# Shaping a nanobody against an SDR family oxidoreductase

The starting design was a 123-residue nanobody that set all three CDR loops against the loops and helices of an SDR family oxidoreductase from Pseudomonadota. Every structure and binding effect I describe was computed, not measured.

The target: MSGRLSGKVALVTGAASGIGAATAALFAEHGATVIGLDRNAPAAADARLALVQGDITDGASVQALVADVLARHGRVDVLVNNAGADVFSDPLQLDDADWQRCLDLNLKGAWNLCKAVLPAMVAAGAGSIVNIASVHGHKIIPHAFPYPVAKHGLIGLTKALGIEYAARGIRVNSISPGLILVPRIEAWFAREPDARERQTALLPPGRIGTPQEVAYTALFLASDEARFINATDILIDGGRSQLYHE

The starting nanobody: ELQLVESGGGLVQAGGSLTVSCAASGFTSGIRRVGWSRQAPGKERELVAAIDILYGPSYADTVKGRFTISRDNAKNTLYLQMNSLKPEDTAMYYCAAEKGGDEDSPDGGFDYWGQGTQVTVSG

Computed backbone of the complex, before any changes:
């Protein structure tokens, strides 16, 4: 039962903090060799987890990184697309550059990674891709534009690739987290404790989700236990998106 | 480039009220968070209040219940309504903004700053 990813090689983006870091750590605990990619990562390594600096929006750089992973480890069994960015604006004030930045960081970057790993997964006849989307791929709160467009697109990418590659033994799924206590939210609540109370009151369980709780869903979807789960999205929001009135 | 210009500072008696404002001009797309910080003579700058575009307003413990932050998007103007002012509220008040970035990383602070407006509370 331990080692649910024993012998597997996993690539996790946005791995220096938050959900990505928790996912990378949990995958390593379960026997994976993990390569974490982050724009802000210094070079770091332990026996099963290495952090590598990189930019998911640079397709050529992504191709080179994955080629290096394949040269060193011979395989990529799991890809977790977690890197993303907050791009929020009044729609009429949004300029084209920030529109493109939002789509590049939250959608096209995931495709760059998928495109880089899929040839090896096809050759192996196996693979699992887990895209970290958002509750904003389902339900919208005001002032989030255009971020929800990108996250809806990421769920669409998940479904399309999951269908395209199913016959080749590859599964593609997404996770849609709600409010998760990542370092940015921890820092916000430390400065502003009444914000914590207000946000907590909006959540049916009366608490904020944790990066580890998202990581366990990613672990399940990455593992051979999930071999008939494909082209779908799993909401992890404590049920908030199902609430009729707040 | 985003420019922030504060106004409305001045001298006020203890227990009084004052509103400071911050006009934003230039590049305003993609701003995640706006807020007010203050620096009293000989002290470090401290966060007073902020508005996260998504999650709404927040306040330092020292000003809760007395100060209200608000934003007029049509005018690209940020306000700080300060009520029940105390001599310890005397400081230079700075408007600040943060452009959105890494979704999970800790807040590194504000990227853009105004020149400040002086608030002096006597009494």
């Amino acid at each position: 039962m331990s080692g649910r990813l024993s012998g597997k090689v996993a690539l996790v983006t946005g791995a220096a903090s938050g959900i990505g870091a928790a996912t990378a750590a949990l995958f390593a605990e379960h026997g994976a060799t993990v390569i974490g990619l982050d724009r802000n990562a210094p070079a770091a390594a332990d026996a099963r987890l290495a952090l590598v600096q990189g930019d998911i929006t640079d397709g050529a750089s992504v191709q080179a990184l994955v080629a290096d992973v394949l040269a060193r480890h011979g395989r990529v069994d799991v890809l977790v697309n977690n890197a993303g960015a907050d791009v929020f604006s009044d729609p009429l004030q949004l300029d084209d550059a920030d529109w493109q930045r939002c789509l590049d960081l939250n959608l096209k970057g995931a495709w760059n990674l998928c495109k880089a790993v899929l040839p090896a997964m096809v050759a192996a006849g196996a693979g699992s891709i887990v895209n970290i989307a958002s509750v904003h791929g389902h339900k919208i709160i005001p002032h989030a534009f255009p971020y929800p467009v990108a996250k809806h697109g990421l769920i669409g990418l998940t479904k399309a690739l999951g269908i395209e590659y199913a016959a080749r033994g590859i599964r593609v799924n997404s996770i849609s987290p709600g409010l998760i206590l990542v370092p940015r939210i921890e820092a916000w609540f430390a400065r502003e404790p009444d914000a914590r109370e207000r946000q907590t009151a909006l959540l049916p369980p009366g608490r904020i989700g944790t990066p580890q709780e998202v990581a366990y869903t990613a672990l399940f979807l990455a593992s051979d236990e999930a071999r008939f789960i494909n082209a779908t999205d799993i909401l992890i929001d404590g049920g908030r998106s199902q609430l009729y009135h707040e | 480039e985003l420019q922030l210009v504060e106004s409305g500072g001045g001298l006020v008696q203890a227990g009084g009220s004052l509103t400071v404002s911050c006009a934003a001009s230039g590049f305003t797309s993609g701003i995640r968070r706006v807020g007010w910080s203050r620096q009293a003579p000989g002290k470090e700058r401290e966060l007073v209040a902020a508005i996260d575009i998504l999650y709404g307003p927040s306040y330092a413990d020292t000003v809760k219940g007395r100060f209200t932050i608000s934003r007029d998007n049509a005018k690209n103007t940020l306000y700080l309504q300060m009520n029940s002012l105390k001599p310890e509220d005397t400081a230079m008040y700075y408007c600040a903004a943060e452009k959105g970035g890494d979704e999970d990383s800790p807040d590194g602070g504000f990227d853009y700053w105004g020149q400040g407006t002086q608030v002096t509370v006597s009494g």

I number each chain sequentially, without an antibody scheme. CDR1 lay beside the target's acidic Asp86, Asp95 and Asp98. CDR2 covered target Phe88 and Trp188, while CDR3 reached toward target Gly18, Gly84 and Arg184.

## CDR2 and its neighbouring loops

The first variant combined Y55R and G101R. Binder Tyr55 had rested against target Leu179, Trp188 and Gln199, and binder Gly101 had shared a backbone hydrogen bond with target Asp86. Applied to the parent sequence, meaning the best design so far, the pair disfavored predicted binding. The backbone bond survived, but the new Arg55 kept only the Trp188 packing and sat near target Arg184, so lost packing and charge repulsion were plausible costs.

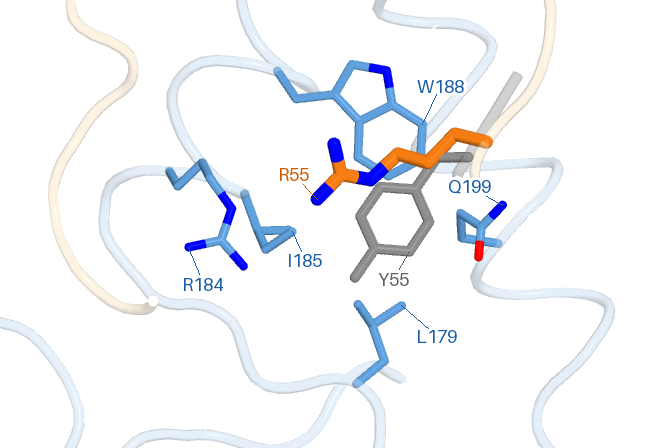
Y55R, with the old side chain gray, the new one orange, and target residues including Leu179, Arg184 and Trp188 blue. These views use one predicted model apiece and draw its polar contacts as dashes; the description keeps to bonds found in a majority of the models.

Next came I53L and G101L. Binder Ile53 had touched target Phe88 and His143, and the glycine had its bond to Asp86. These edits yielded a binder expected to grip less firmly than the parent sequence. It could not be placed reliably, so contacts offered no explanation.

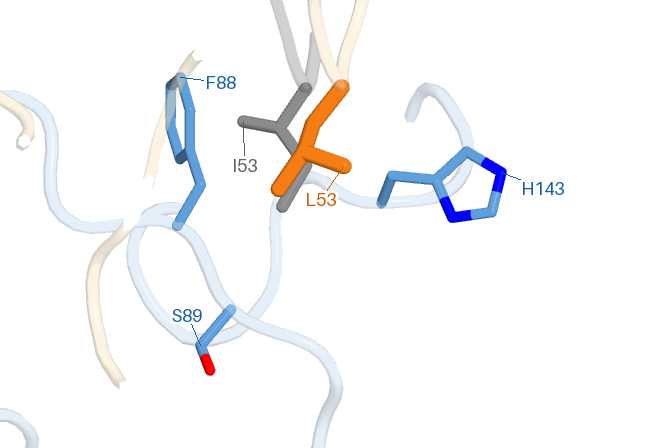
I53L beside target Phe88, Ser89 and His143.

S29F and S58G replaced two serines, the first hydrogen-bonded to target Asp95 and Asp98, the second to target Glu192. My read on the prediction: probably a large loss in affinity. No dependable pose emerged, so blaming the missing hydroxyls was only a guess.

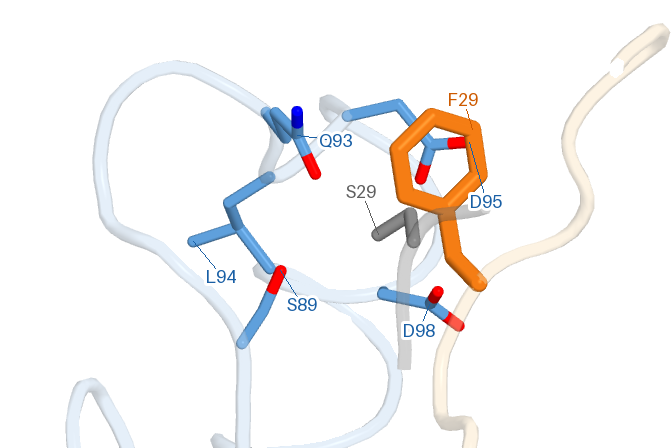
S29F laid onto the earlier pose, near target Leu94, Asp95 and Asp98.

## CDR3 and the target around Asp86 and Asp98

S29F was then paired with G101Y, altering residues that had bonded to target Asp95, Asp98 and Asp86. Applied to the parent sequence, they disfavored binding in the model. The phenylalanine lay against target Val87 and Asp98, and the tyrosine against target Arg101, while binder Lys99 lost its salt bridge to Asp98. The new packing apparently did not repay the polar bonds.

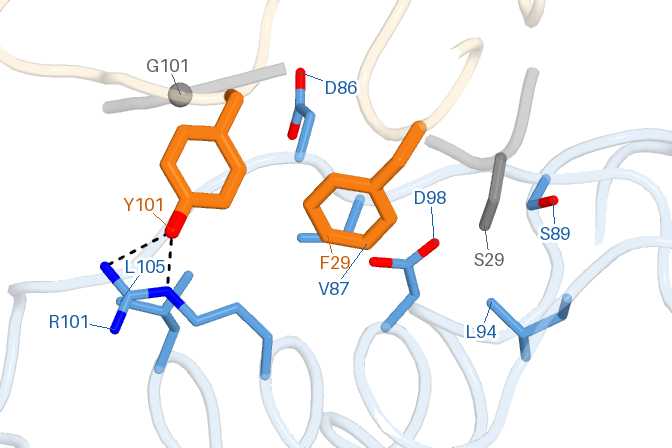
S29F and G101Y among target Asp86, Val87, Asp98 and Arg101.

E103Y and P106D followed. Binder Glu103 had hydrogen-bonded to target Gly84 and Tyr147, close to like-charged Asp86, and binder Pro106 had leaned on target Pro183. The resulting binder was predicted to hold about as firmly as the parent sequence. The tyrosine reached target Arg39, Ala83 and Leu105, while the aspartate only grazed target Arg184, suggesting an even trade.

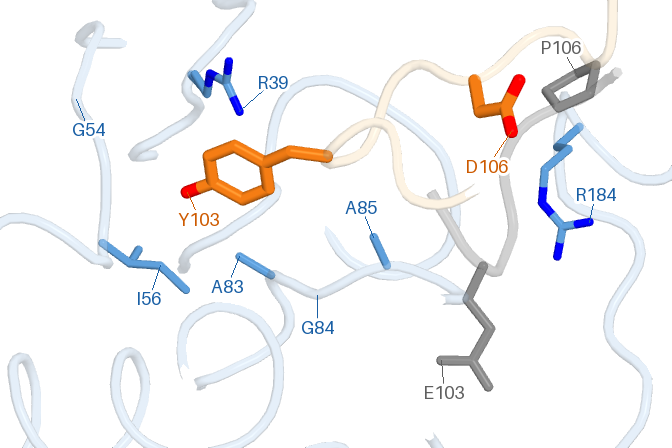
E103Y and P106D near target Arg39, Ala83 and Arg184, with the old binder laid onto the new pose.

Another variant carried Y55V, E103K and D107W. The tyrosine had packed by target Trp188, the glutamate had bonded to target Tyr147, and the aspartate had brushed target Arg184. My read: probably a loss in computed affinity. With the pose uncertain, I could not single out a cause.

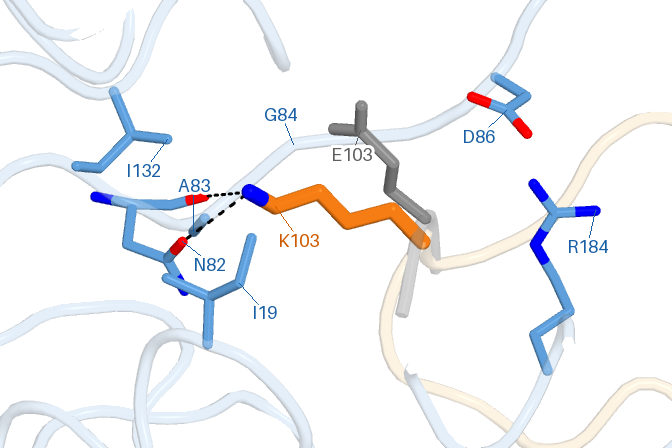
E103K with target Asn82, Gly84, Asp86 and Arg184.

Then came D52N and K99R. Binder Asp52 had no lasting contact, and binder Lys99 had paired with target Asp98. On the parent sequence, these edits were roughly binding-neutral in the prediction. The arginine kept that salt bridge, though near target Arg101, and the asparagine skimmed target Trp188. Similar chemistry probably did a similar job.

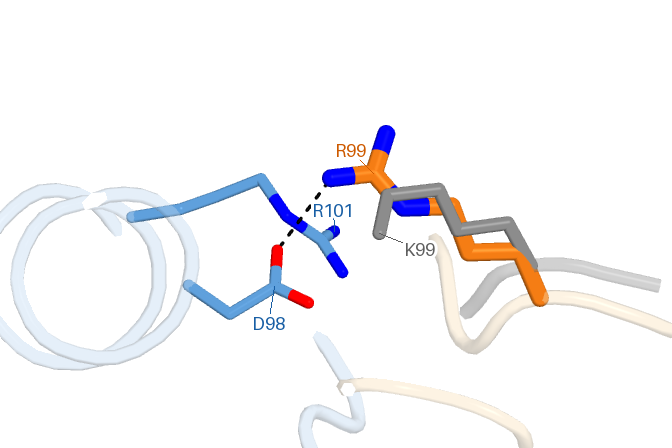
K99R beside target Asp98 and Arg101.

## The surfaces around target Phe88 and Trp188

G30W and G108Y put rings where there had been no side chains. Binder Gly30 had only brushed target Phe88, Ser89 and Asp98, and binder Gly108 had no steady partner. The edits yielded a binder predicted to grip more firmly, and it became the parent sequence. The tryptophan settled on target Asp86 and Phe88, and the tyrosine on target Ala187 and Arg191. Either or both may have helped by covering unused surface.

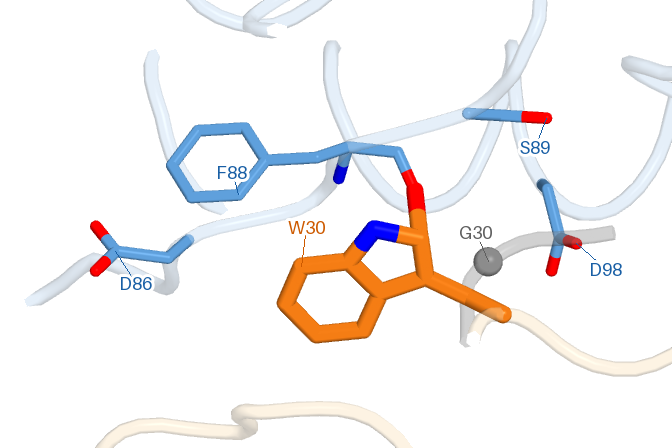
G30W with target Asp86, Phe88, Ser89 and Asp98.

S29L and D52E came next. In this parent, binder Ser29 had no stable contact, and binder Asp52 lay against target Trp188. My read on the model: probably weaker affinity. The glutamate gained a salt bridge to target Arg184, and the leucine hardly reached target Asp98. Some CDR2 packing slipped, but the contacts did not clearly explain the loss.

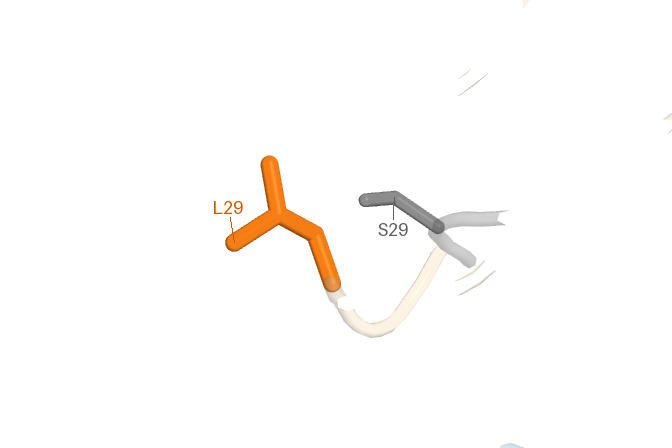
S29L, with no target residue close enough to draw.

D52E returned with S105Y and P106S, two positions then lacking steady contacts. Applied to the parent sequence, the trio favored predicted binding and was carried forward. Binder Glu52 kept the packing on target Trp188 and again bridged to Arg184, while the tyrosine met target Ser17 and Asn40. The serine only grazed target Pro183 and Arg184. Since D52E had also appeared in a loss, its bridge evidently guaranteed nothing.

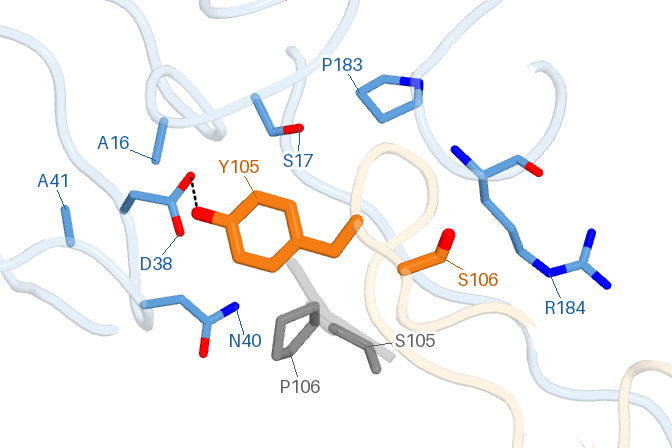
S105Y and P106S near target Ser17, Asn40 and Pro183, with the old binder laid onto the new pose.

## Polar contacts across the three loops

S29L was next combined with R32L. Binder Ser29 now hydrogen-bonded to target Phe88 and Asp98, and binder Arg32 formed a salt bridge with target Asp86. This binder was expected to grip far less firmly than the parent sequence. It had no trustworthy pose, but I suspected the removal of a positive charge from that acidic patch.

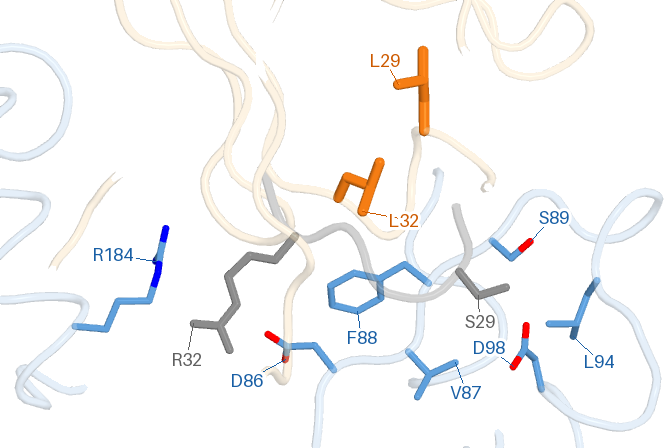
S29L and R32L laid onto the earlier pose, by target Asp86, Phe88 and Asp98.

S58Y and D104H changed two small polar residues. Binder Ser58 had bonded to target Glu192, and binder Asp104 to target Asn82 and the backbone of Ser17, Ile19 and Gly20. My read: probably a steep drop in predicted affinity. The tyrosine scarcely met target Glu192 and Arg198, and the histidine merely rested on target Ala83. A carboxylate suits a run of backbone amides, and neither ring seemed able to rebuild the old hydrogen bonds.

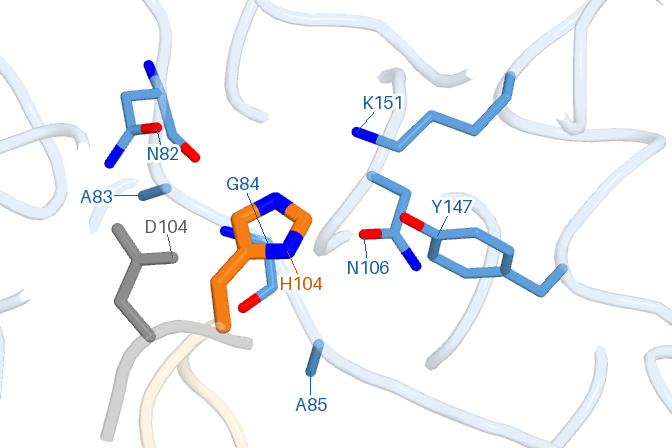
D104H among target Asn82, Ala83, Gly84 and Tyr147.

Y105H and Y108K replaced two tyrosines. The first had touched target Ser17 and Asn40; the second had spanned target Arg184, Ala187, Trp188 and Arg191 and bonded to Glu192. Applied to the parent sequence, the edits strongly disfavored modelled binding. The histidine retained only Ser17, and the lysine held nothing steadily, perhaps repelled by those arginines.

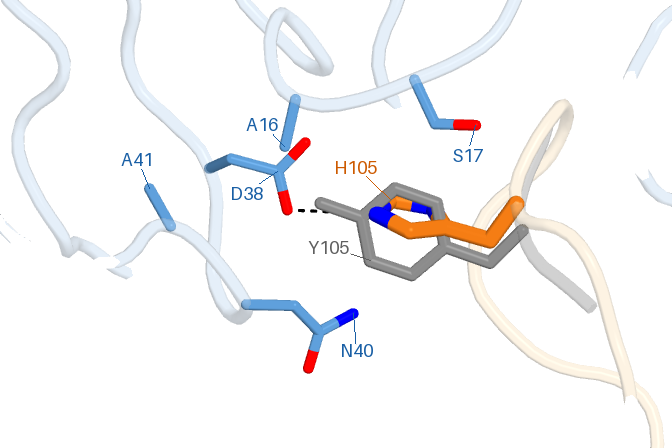
Y105H near target Ser17, Asp38 and Asn40.

S29L was also tried with V34M. The serine had its bonds to target Phe88 and Asp98, while the valine had no regular target partner. The pair yielded a binder predicted to grip more firmly than the parent sequence, and both edits were kept. Neither new side chain made steady contact, so the cause was unclear. Binder Trp30 regained target Phe88 and binder Leu54 gained target Ile141 and His143, with other contacts lost, which suggested an indirect reseating.

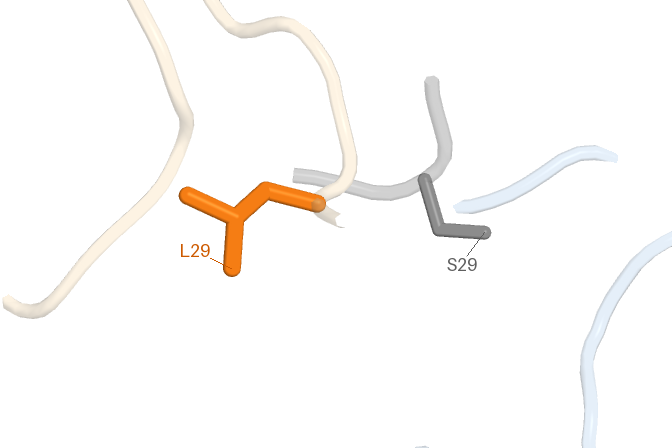
S29L, with the old binder laid onto the new pose and no target residue near enough to draw.

## The whole interface

That last variant was the best overall, with far better predicted binding than the start and a confidently modelled interface. It carried S29L, G30W, V34M, D52E, S105Y, P106S and G108Y.

Its sequence: ELQLVESGGGLVQAGGSLTVSCAASGFTLWIRRMGWSRQAPGKERELVAAIEILYGPSYADTVKGRFTISRDNAKNTLYLQMNSLKPEDTAMYYCAAEKGGDEDYSDYGFDYWGQGTQVTVSG

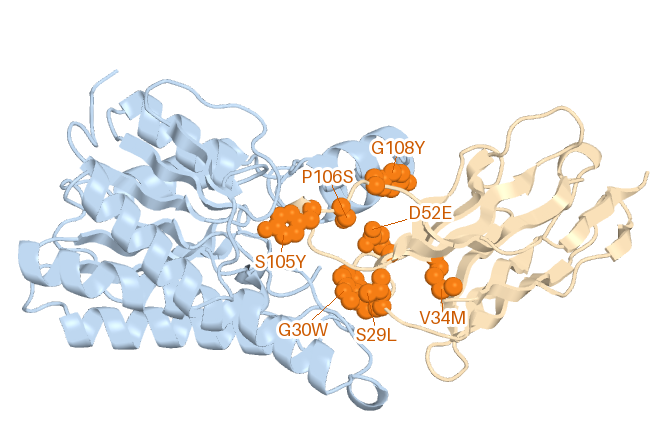
The final complex, with the target pale blue, the binder pale orange and side chains that differ from the start as orange spheres.

So what did this target want? The predictions favored hydrophobic cover for target Phe88, from binder Trp30, Ile53 and Leu54, and tyrosines at binder positions 55 and 108 around target Trp188. They also favored binder Tyr105 beside target Asp38 to Asn40. Matched charges surrounded that packing, with binder Arg32 facing target Asp86, and binder Glu52 and Glu98 facing target Arg184. Small hydrogen-bonding side chains suited binder positions 58 and 104.

The predictions argued against positive charges at binder positions 55 and 108, rings at 58 and 104, and giving up Arg32 or Gly101. Because edits always came in groups, each preference was an inference, and context mattered: S29L appeared in two predicted losses and in the best design.